Design review: a minibinder against an RlpA family protein from Akkermansia

The target is a septal ring lytic transglycosylase RlpA family protein from Akkermansia, possibly a single domain of it. Proteins of this family are known for acting on the peptidoglycan of the bacterial cell wall.

Target sequence: MSVADALKYSETGYASWYGGKGRSMKTSSGEYINPQSSMTAAHTTLPMPCKVKVTCLATGKSAIVRINNRGPFHSNRLIDLTAAAASHIGLRSRGVSKVRLEVISVGDGPYEVFAR

The site combines a strand, Ser16 to Tyr18, with the glycine-rich loop after it, Gly19 to Gly22. Beside these lie a greasy patch around Met25, Ile33 and Pro35, a loop from Asn69 to His74 that carries Phe73, and the charged residues Arg77, Asp80 and Arg94.

The binder is a minibinder of 87 residues. In the starting design, binder Leu29 sits in the greasy patch, Ser31 reaches the backbone of target Trp17, and Thr30 pairs backbone to backbone with the glycine loop. Binder Asp22, Glu40 and Lys42 form salt bridges with target Lys21, Arg77 and Asp80.

Starting binder sequence: MFGFKMSKELKEIEKELKKVGDKLFPNKLTSLIPADEGVEFKAMQVTKKEYEKFLKEYKKLVKKFPKLKGSKTFVRGQLVVQFKDKQ

A model of the two together, with the target as the first chain:
Amino acid sequence: MSVADALKYSETGYASWYGGKGRSMKTSSGEYINPQSSMTAAHTTLPMPCKVKVTCLATGKSAIVRINNRGPFHSNRLIDLTAAAASHIGLRSRGVSKVRLEVISVGDGPYEVFAR
Amino acid sequence: MFGFKMSKELKEIEKELKKVGDKLFPNKLTSLIPADEGVEFKAMQVTKKEYEKFLKEYKKLVKKFPKLKGSKTFVRGQLVVQFKDKQ
Repeated sequence: MSVADALKYSETGYASWYGGKGRSMKTSSGEYINPQSSMTAAHTTLPMPCKVKVTCLATGKSAIVRINNRGPFHSNRLIDLTAAAASHIGLRSRGVSKVRLEVISVGDGPYEVFAR
Repeated sequence: MFGFKMSKELKEIEKELKKVGDKLFPNKLTSLIPADEGVEFKAMQVTKKEYEKFLKEYKKLVKKFPKLKGSKTFVRGQLVVQFKDKQ
């Protein structure tokens, strides 16, 4: 997917999550994450890295996540969130749920702006 | 886990899936979550060898729970297993 197309990207679909158990994983982009704290997600086609606003439709809660992994690789799933990201938007206890994705930015921009 | 009422069999296989996941994937990222009309187990970065071991346990689960419909996918190291009530 081109950068220009990614910047216009918006889609609604089902989200799942991973890392309810386990501490650390190296993602497809080479980044190490802790699924209990990292605000990241897996997507099949969006450029890596990019920042995406994810809104859980059932709760109305949103989070910004970095796309740093590939997947999910089975039908009926749009995005796989870390356990931390799913918890933040109230999706973790609900299980597989509908979300809206909106790309915020693409590339390796200055990430230190949100040092907390 | 909450949502649509889960059958007794679904609640029981959820416990068994947790045991299998803990046994076979102790150092992998896993999740066990409600999914539509059943339960979904997921494990990340699973090797072919680990998947083969999982298949042995999966066959035992299918035999133990004849009223449930099971499915599994294994693509690019991602294992996804689902169980739901038969129609």

The structures and the binding changes described here are a computer model's output; nobody has observed them in an experiment. Each step is compared with the parent sequence, meaning the best design so far.

1. The first edit is P26Y, in the loop between the binder's first helix and first strand. With P26Y, the binder may well bind the target just as before, so the prediction gives no reason to change the parent sequence. Pro26 only grazes target Lys21, and Tyr26 makes no lasting contact. Little is lost or gained here, which fits an even result.

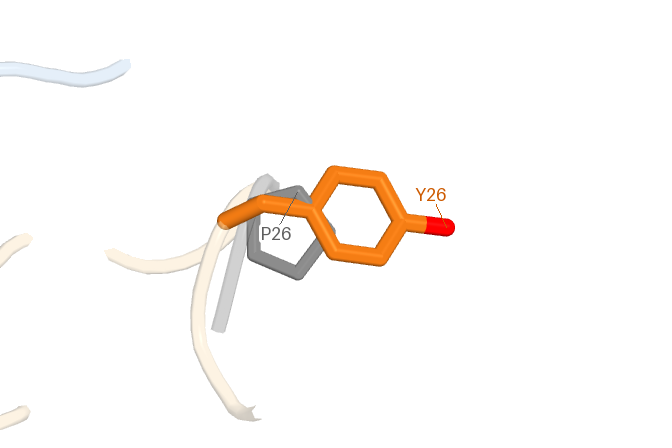
Close-up of the binder edit P26Y, with the old side chain in gray and the new one in orange; no target residue is close enough to be drawn. Each close-up shows one of several predicted models, with close polar atoms joined by dashes; the description keeps to bonds found in a majority of the models.

2. This step combines T30L and P34L on the first strand with R76Y in the loop before the last strand. If the three are introduced together, the predicted verdict for binding is a large impairment, and the parent sequence stays. In the parent, Thr30 and Pro34 pair through their backbones with Gly19, Gly20, Lys21 and Val96 of the target, while Arg76 lies against Phe73. The model finds no dependable placement for the variant. Two added leucines may suit this strand poorly, but the edits cannot be separated.

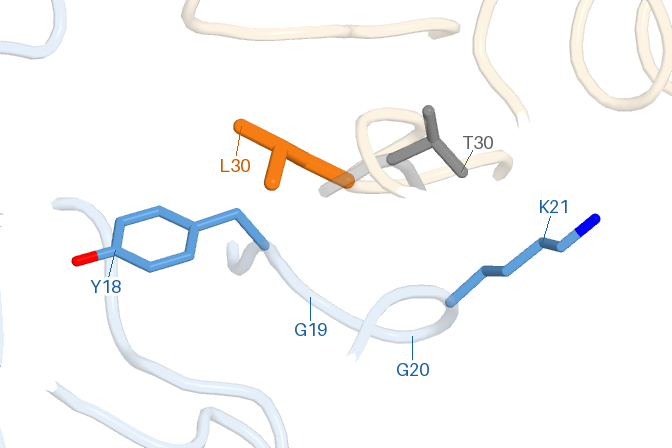
Close-up of the binder edit T30L, drawn on the earlier design's pose, near target residues Tyr18, Gly19, Gly20 and Lys21.

3. Here Y51K, on the second helix, joins R76K and Q78Y, the last of these on the final strand. Predicted engagement of the target by this variant intensifies, and all three edits are carried into the parent sequence. Residue 51 touches nothing on the target before or after. Lys76 keeps its predecessor's contact with Phe73. Gln78 bonds to the backbone of Arg70 and touches Phe73, whereas Tyr78 spreads over Gly71, Pro72 and Phe73 and hydrogen-bonds to Asp80. The larger aromatic surface probably contributes, though the gain belongs to the set. Thr30 gives up its backbone bonds to Gly20 and Lys21.

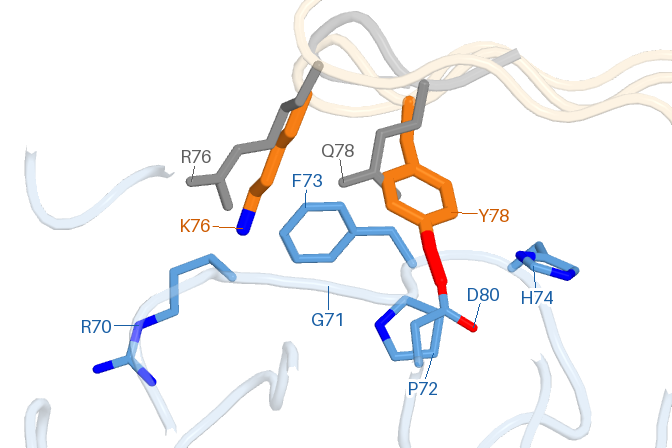
Close-up of the binder edits Q78Y and R76K near target residues Arg70, Gly71, Pro72, Phe73, His74 and Asp80.

4. The edits are L29Y, S31I and K42R, all in the part of the binder facing the target's first strand and greasy patch. The predicted binding change for the trio is a large decrease, so the parent sequence is kept. Leu29 fills the space by Tyr18, Met25 and Pro35; Ser31 bonds to the backbone of Trp17; Lys42 bonds to Ser16 and pairs with Asp80. The variant has no reliable modelled pose. Isoleucine cannot make serine's hydrogen bond, which may matter, but the other two edits could be equally to blame.

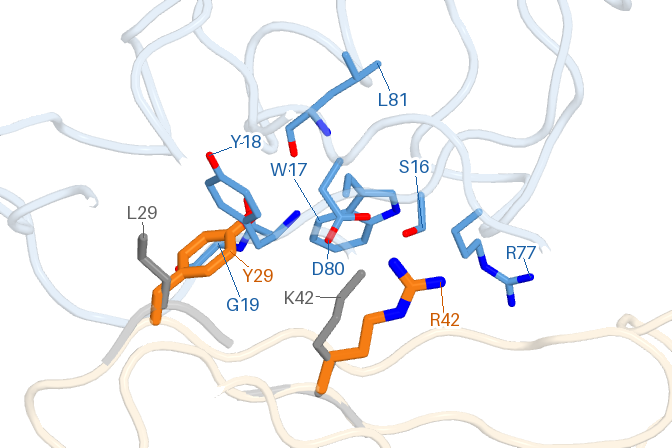
Close-up of the binder edits L29Y and K42R, drawn on the earlier design's pose, near target residues Ser16, Trp17, Tyr18, Gly19, Arg77, Asp80 and Leu81.

5. Next come D22E at the end of the first helix, K28L in the loop after it, and K42A on the second strand. By prediction, the triple variant probably binds much less strongly, and the parent sequence is unchanged. Asp22 holds Lys21 by a salt bridge, Lys28 brushes Gly19, Gly20 and Met25, and Lys42 answers the charge of Asp80. Again the model cannot place the complex with confidence. Alanine has no charge to offer Asp80, a likely part of the loss, though not one this step isolates.

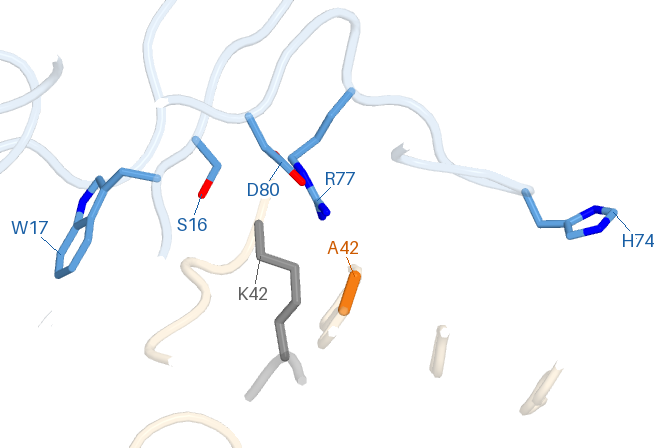
Close-up of the binder edit K42A near target residues Ser16, Trp17, His74, Arg77 and Asp80.

6. Three edits at lightly used positions follow: P26S and K28R in the loop, and A35T at the end of the first strand. A quick pass on the model's output says the combination seems to hurt binding badly, and the parent sequence stands. Pro26 skims Lys21 and Gly22, Lys28 skims Gly19, Gly20 and Met25, and Ala35 skims Arg77 and Val96. The modelled pose becomes unreliable. Such slight contacts do not explain so large a drop.

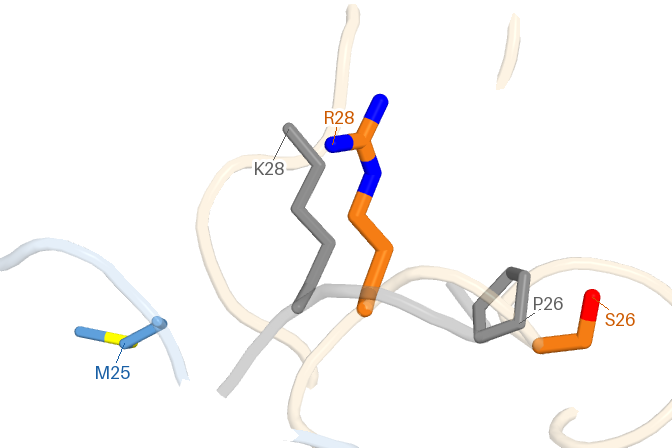
Close-up of the binder edits K28R and P26S near target residue Met25.

7. A single edit, S31D, now tests the first strand. With S31D, the binder may well bind the target far less avidly, on the model's estimate, so serine stays in the parent sequence. Ser31 rests on Trp17 and its side chain bonds to that residue's backbone. With aspartate the complex has no settled pose. Aspartate is larger than serine and charged, and either trait may be unwelcome in this contact.

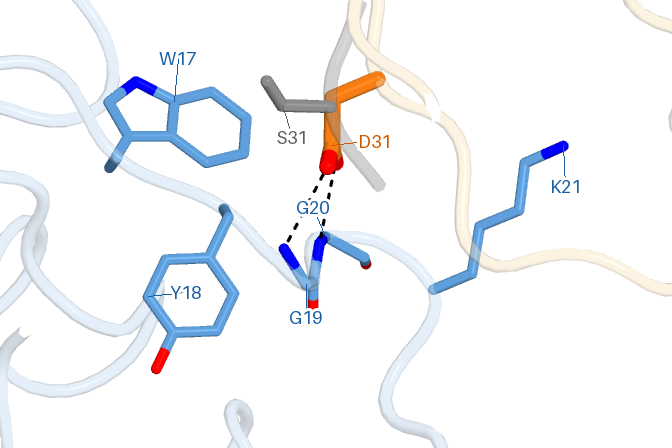
Close-up of the binder edit S31D near target residues Trp17, Tyr18, Gly19, Gly20 and Lys21.

8. The edit is P34R, farther along the same strand. If P34R is introduced, the predicted verdict for binding is improvement, and Arg34 joins the parent sequence. Pro34 lightly touches Arg94, Gly95 and Val96; Arg34 touches only Arg94, a residue of like charge. Elsewhere, binder Lys42 exchanges its bond to Ser16 for one to the backbone of Trp17, settles against Asp80 and comes near Arg77, while Gln45 loses its bond to the backbone of Lys26. The direct contacts of residue 34 do not account for the gain.

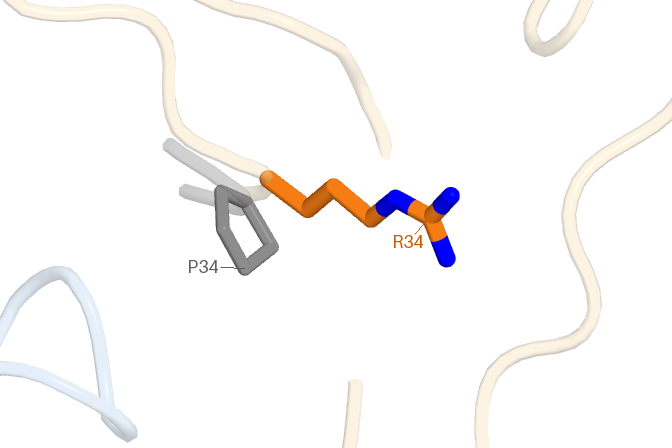
Close-up of the binder edit P34R; no target residue is close enough to be drawn.

9. P26Y returns, this time on a parent sequence that carries Lys51, Arg34, Lys76 and Tyr78. Predicted engagement of the target by the P26Y variant wanes sharply, and proline remains. As in step 1, tyrosine finds no lasting partner. Lys42 goes back to Ser16 and loses its packing on Asp80. The same edit was neutral in the starting design, so its effect seems to depend on the surrounding sequence, and the contacts do not say why.

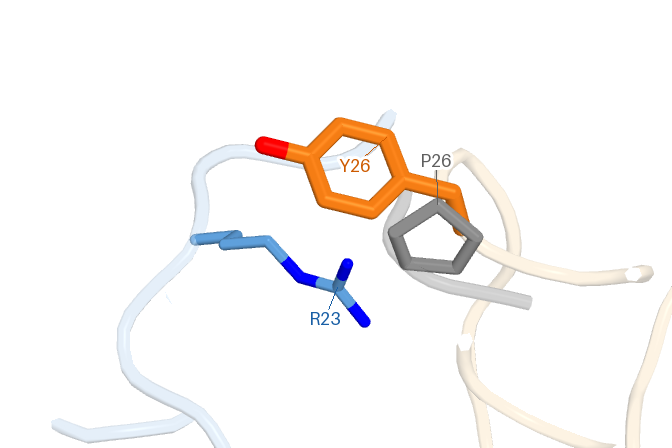
Close-up of the binder edit P26Y near target residue Arg23.

10. D22E is now tried alone. The predicted binding change for D22E is a large decrease, and aspartate stays in the parent sequence. Asp22 packs on Lys21 and forms a salt bridge with it; Glu22 only grazes it. The charge is the same, so the extra length of glutamate is the likely problem. Leu29 also loses its contact with Ile33, although Thr30, Lys42 and Gln45 each gain a hydrogen bond.

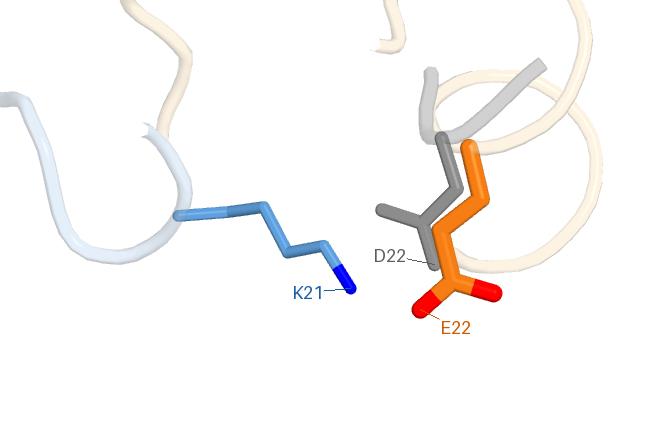
Close-up of the binder edit D22E near target residue Lys21.

11. Y78I alters the last strand. By the model's reckoning, the Y78I variant probably binds much less strongly, so Tyr78 is retained. In the parent, Tyr78 packs on Pro72, Phe73 and His74 and hydrogen-bonds to His74 and Asp80. Ile78 keeps only Phe73. Isoleucine has neither the ring nor the hydroxyl, and losing both plausibly explains the drop.

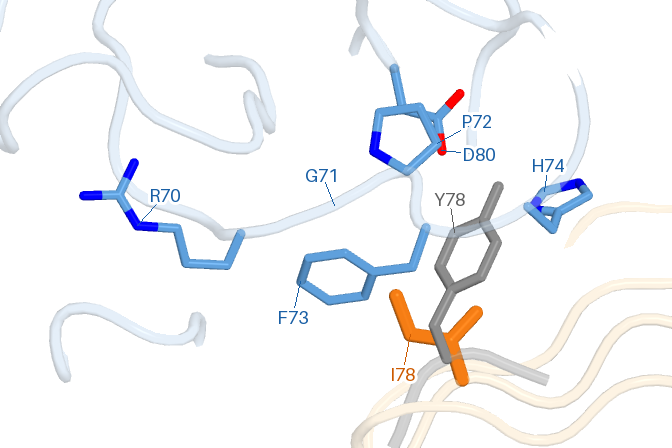
Close-up of the binder edit Y78I near target residues Arg70, Gly71, Pro72, Phe73, His74 and Asp80.

12. Y78F changes the same residue but keeps the ring. A quick pass on Y78F suggests that it seems to hurt binding, a plain predicted loss rather than a large one, and the parent sequence holds. Phe78 still packs on Gly71 and Phe73, but the bonds to His74 and Asp80 are gone. Phenylalanine is tyrosine without the hydroxyl, so that polar group probably earns its place. Lys42 also loses its bond to the backbone of Trp17.

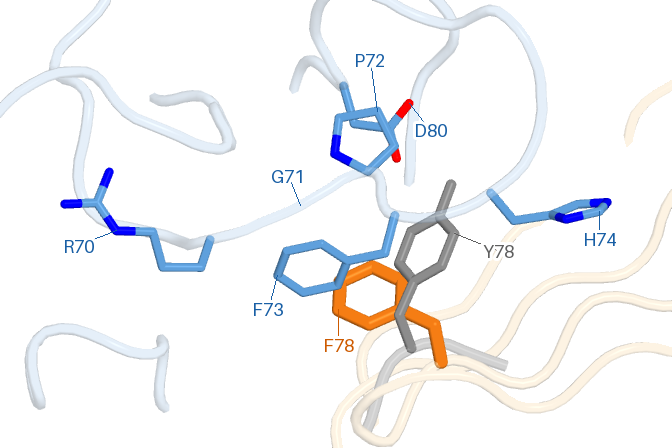
Close-up of the binder edit Y78F near target residues Arg70, Gly71, Pro72, Phe73, His74 and Asp80.

13. S31K puts a long, positively charged side chain where Ser31 meets Trp17. With S31K, the binder may well bind the target far less avidly, according to the model, and serine is kept. Ser31's bond to the backbone of Trp17 has no dependable replacement, because the variant's pose is uncertain. Lysine is much larger than serine, so crowding is a reasonable suspicion.

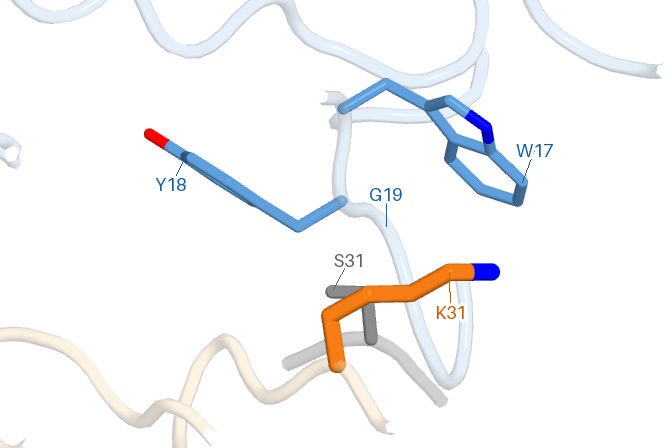
Close-up of the binder edit S31K near target residues Trp17, Tyr18 and Gly19.

14. L29M, R34K and E40L are made together. If all three are introduced, the predicted verdict for binding is a large impairment, and none is carried forward. Leu29 packs on Tyr18, Met25, Ile33 and Pro35, Arg34 brushes Arg94, and Glu40 forms a salt bridge with Arg77. No trustworthy pose emerges for the variant. Leucine at 40 cannot pair with Arg77's charge, a probable cost, but the share of each edit is unknown.

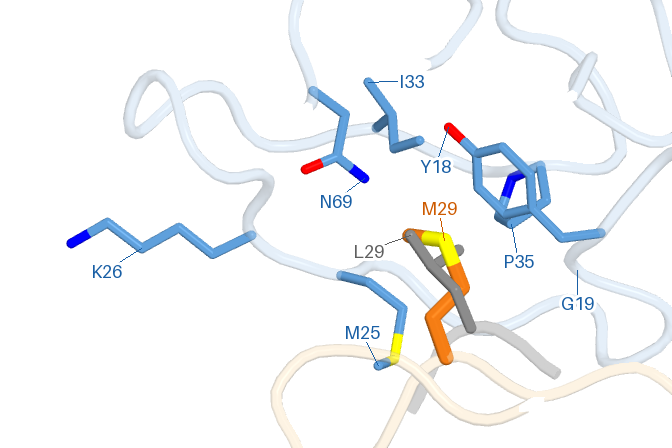
Close-up of the binder edit L29M near target residues Tyr18, Gly19, Met25, Lys26, Ile33, Pro35 and Asn69.

15. S31D comes back, now with Arg34 in the parent sequence. Predicted engagement of the target by the S31D variant wanes sharply, as it does in step 7, and Ser31 stays. The same contact with Trp17 is at stake, and the modelled complex is again unsettled. The change at position 34 does not make aspartate acceptable, which fits a spot that favors a small, uncharged side chain.

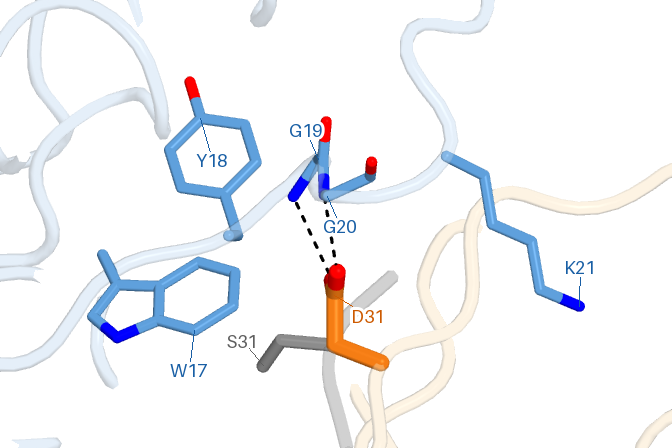
Close-up of the binder edit S31D near target residues Trp17, Tyr18, Gly19, Gly20 and Lys21.

16. This step joins P26E, L29V and E40N. The predicted binding change for the set is a large decrease, leaving the parent sequence as it was. Val29 touches Gly22, Met25 and Pro35 but no longer Tyr18 or Ile33, and Asn40 merely brushes Arg77 where Glu40 had a salt bridge. Glu26 still grazes Lys21. The whole binder shifts, and Ser31 loses its bond to Trp17. A smaller side chain at 29 and a lost charge at 40 may both contribute; the step cannot divide the blame.

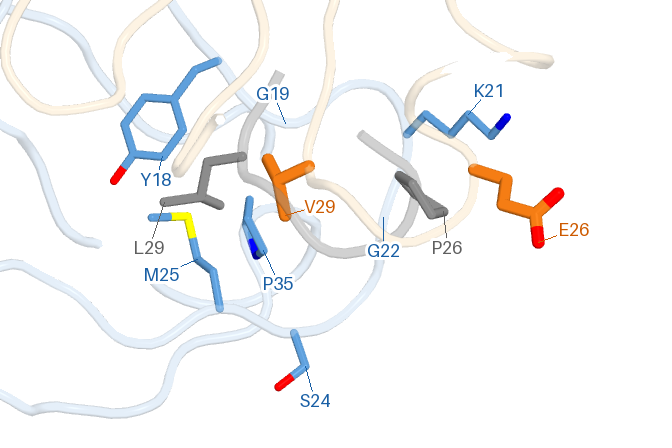
Close-up of the binder edits L29V and P26E near target residues Tyr18, Gly19, Lys21, Gly22, Ser24, Met25 and Pro35.

17. The edit is M44V, on the second strand. On the model's estimate, the M44V variant probably binds more strongly, and Val44 enters the parent sequence. Met44 and Val44 both pack on Tyr18, so the contact survives with a shorter hydrophobic side chain, which may fit better. Tyr78 also gains packing on Asp80, while Lys42 loses its own.

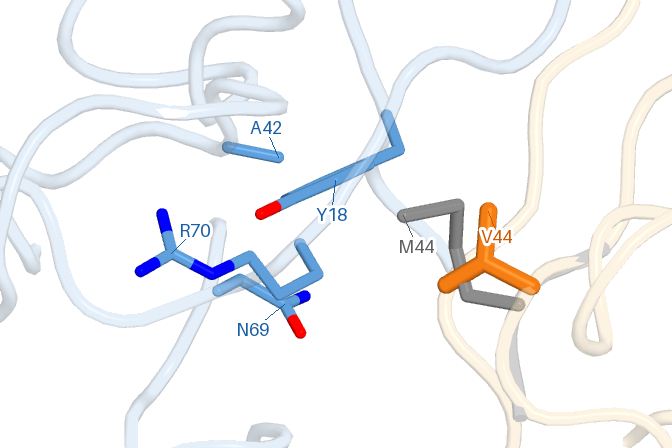
Close-up of the binder edit M44V near target residues Tyr18, Ala42, Asn69 and Arg70.

The overall best is this last parent sequence, which carries P34R, M44V, Y51K, R76K and Q78Y and is predicted to bind far better than the starting design.

Final binder sequence: MFGFKMSKELKEIEKELKKVGDKLFPNKLTSLIRADEGVEFKAVQVTKKEKEKFLKEYKKLVKKFPKLKGSKTFVKGYLVVQFKDKQ

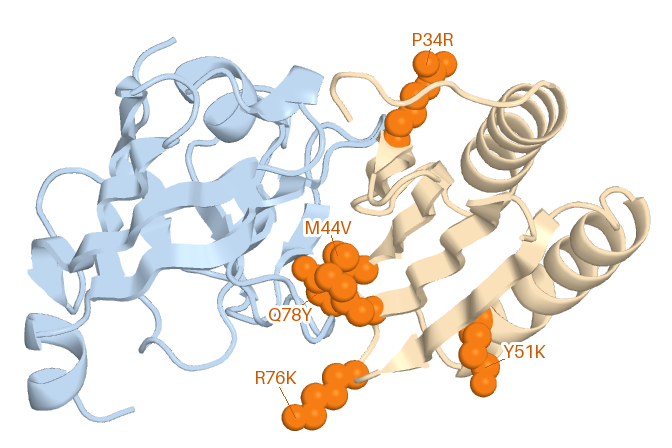
The whole final complex, with the target in pale blue, the binder in pale orange, and the side chains that differ from the start as orange spheres.

What this target wants from a binder, as far as the predictions favor anything, is a close match to its first strand and to the Phe73 loop. Position 31 needs a small, polar serine against Trp17: aspartate and lysine each fare far worse alone, and isoleucine fails in company. Position 78 favors tyrosine, whose ring covers Phe73 and whose hydroxyl fits the polar surroundings of Asp80; phenylalanine is worse and isoleucine far worse.

Charge matters around the rim. Aspartate at 22 suits Lys21, and the longer glutamate does not replace it. Glutamate at 40 facing Arg77 and lysine at 42 facing Asp80 look worth keeping, though their replacements were only tried alongside other edits. The same doubt covers leucine at 29, which fills the greasy patch by Tyr18, Met25 and Pro35. At 44, valine is favored over methionine against Tyr18.

Two lessons resist a simple contact story. Arginine at 34 is favored over proline despite lying near Arg94, and position 26, which hardly touches the target, tolerates tyrosine in the starting design but not in a later one. The predictions therefore favor leaving Pro26 alone, avoiding bulk or charge at 31, and retesting even quiet positions whenever the parent sequence changes.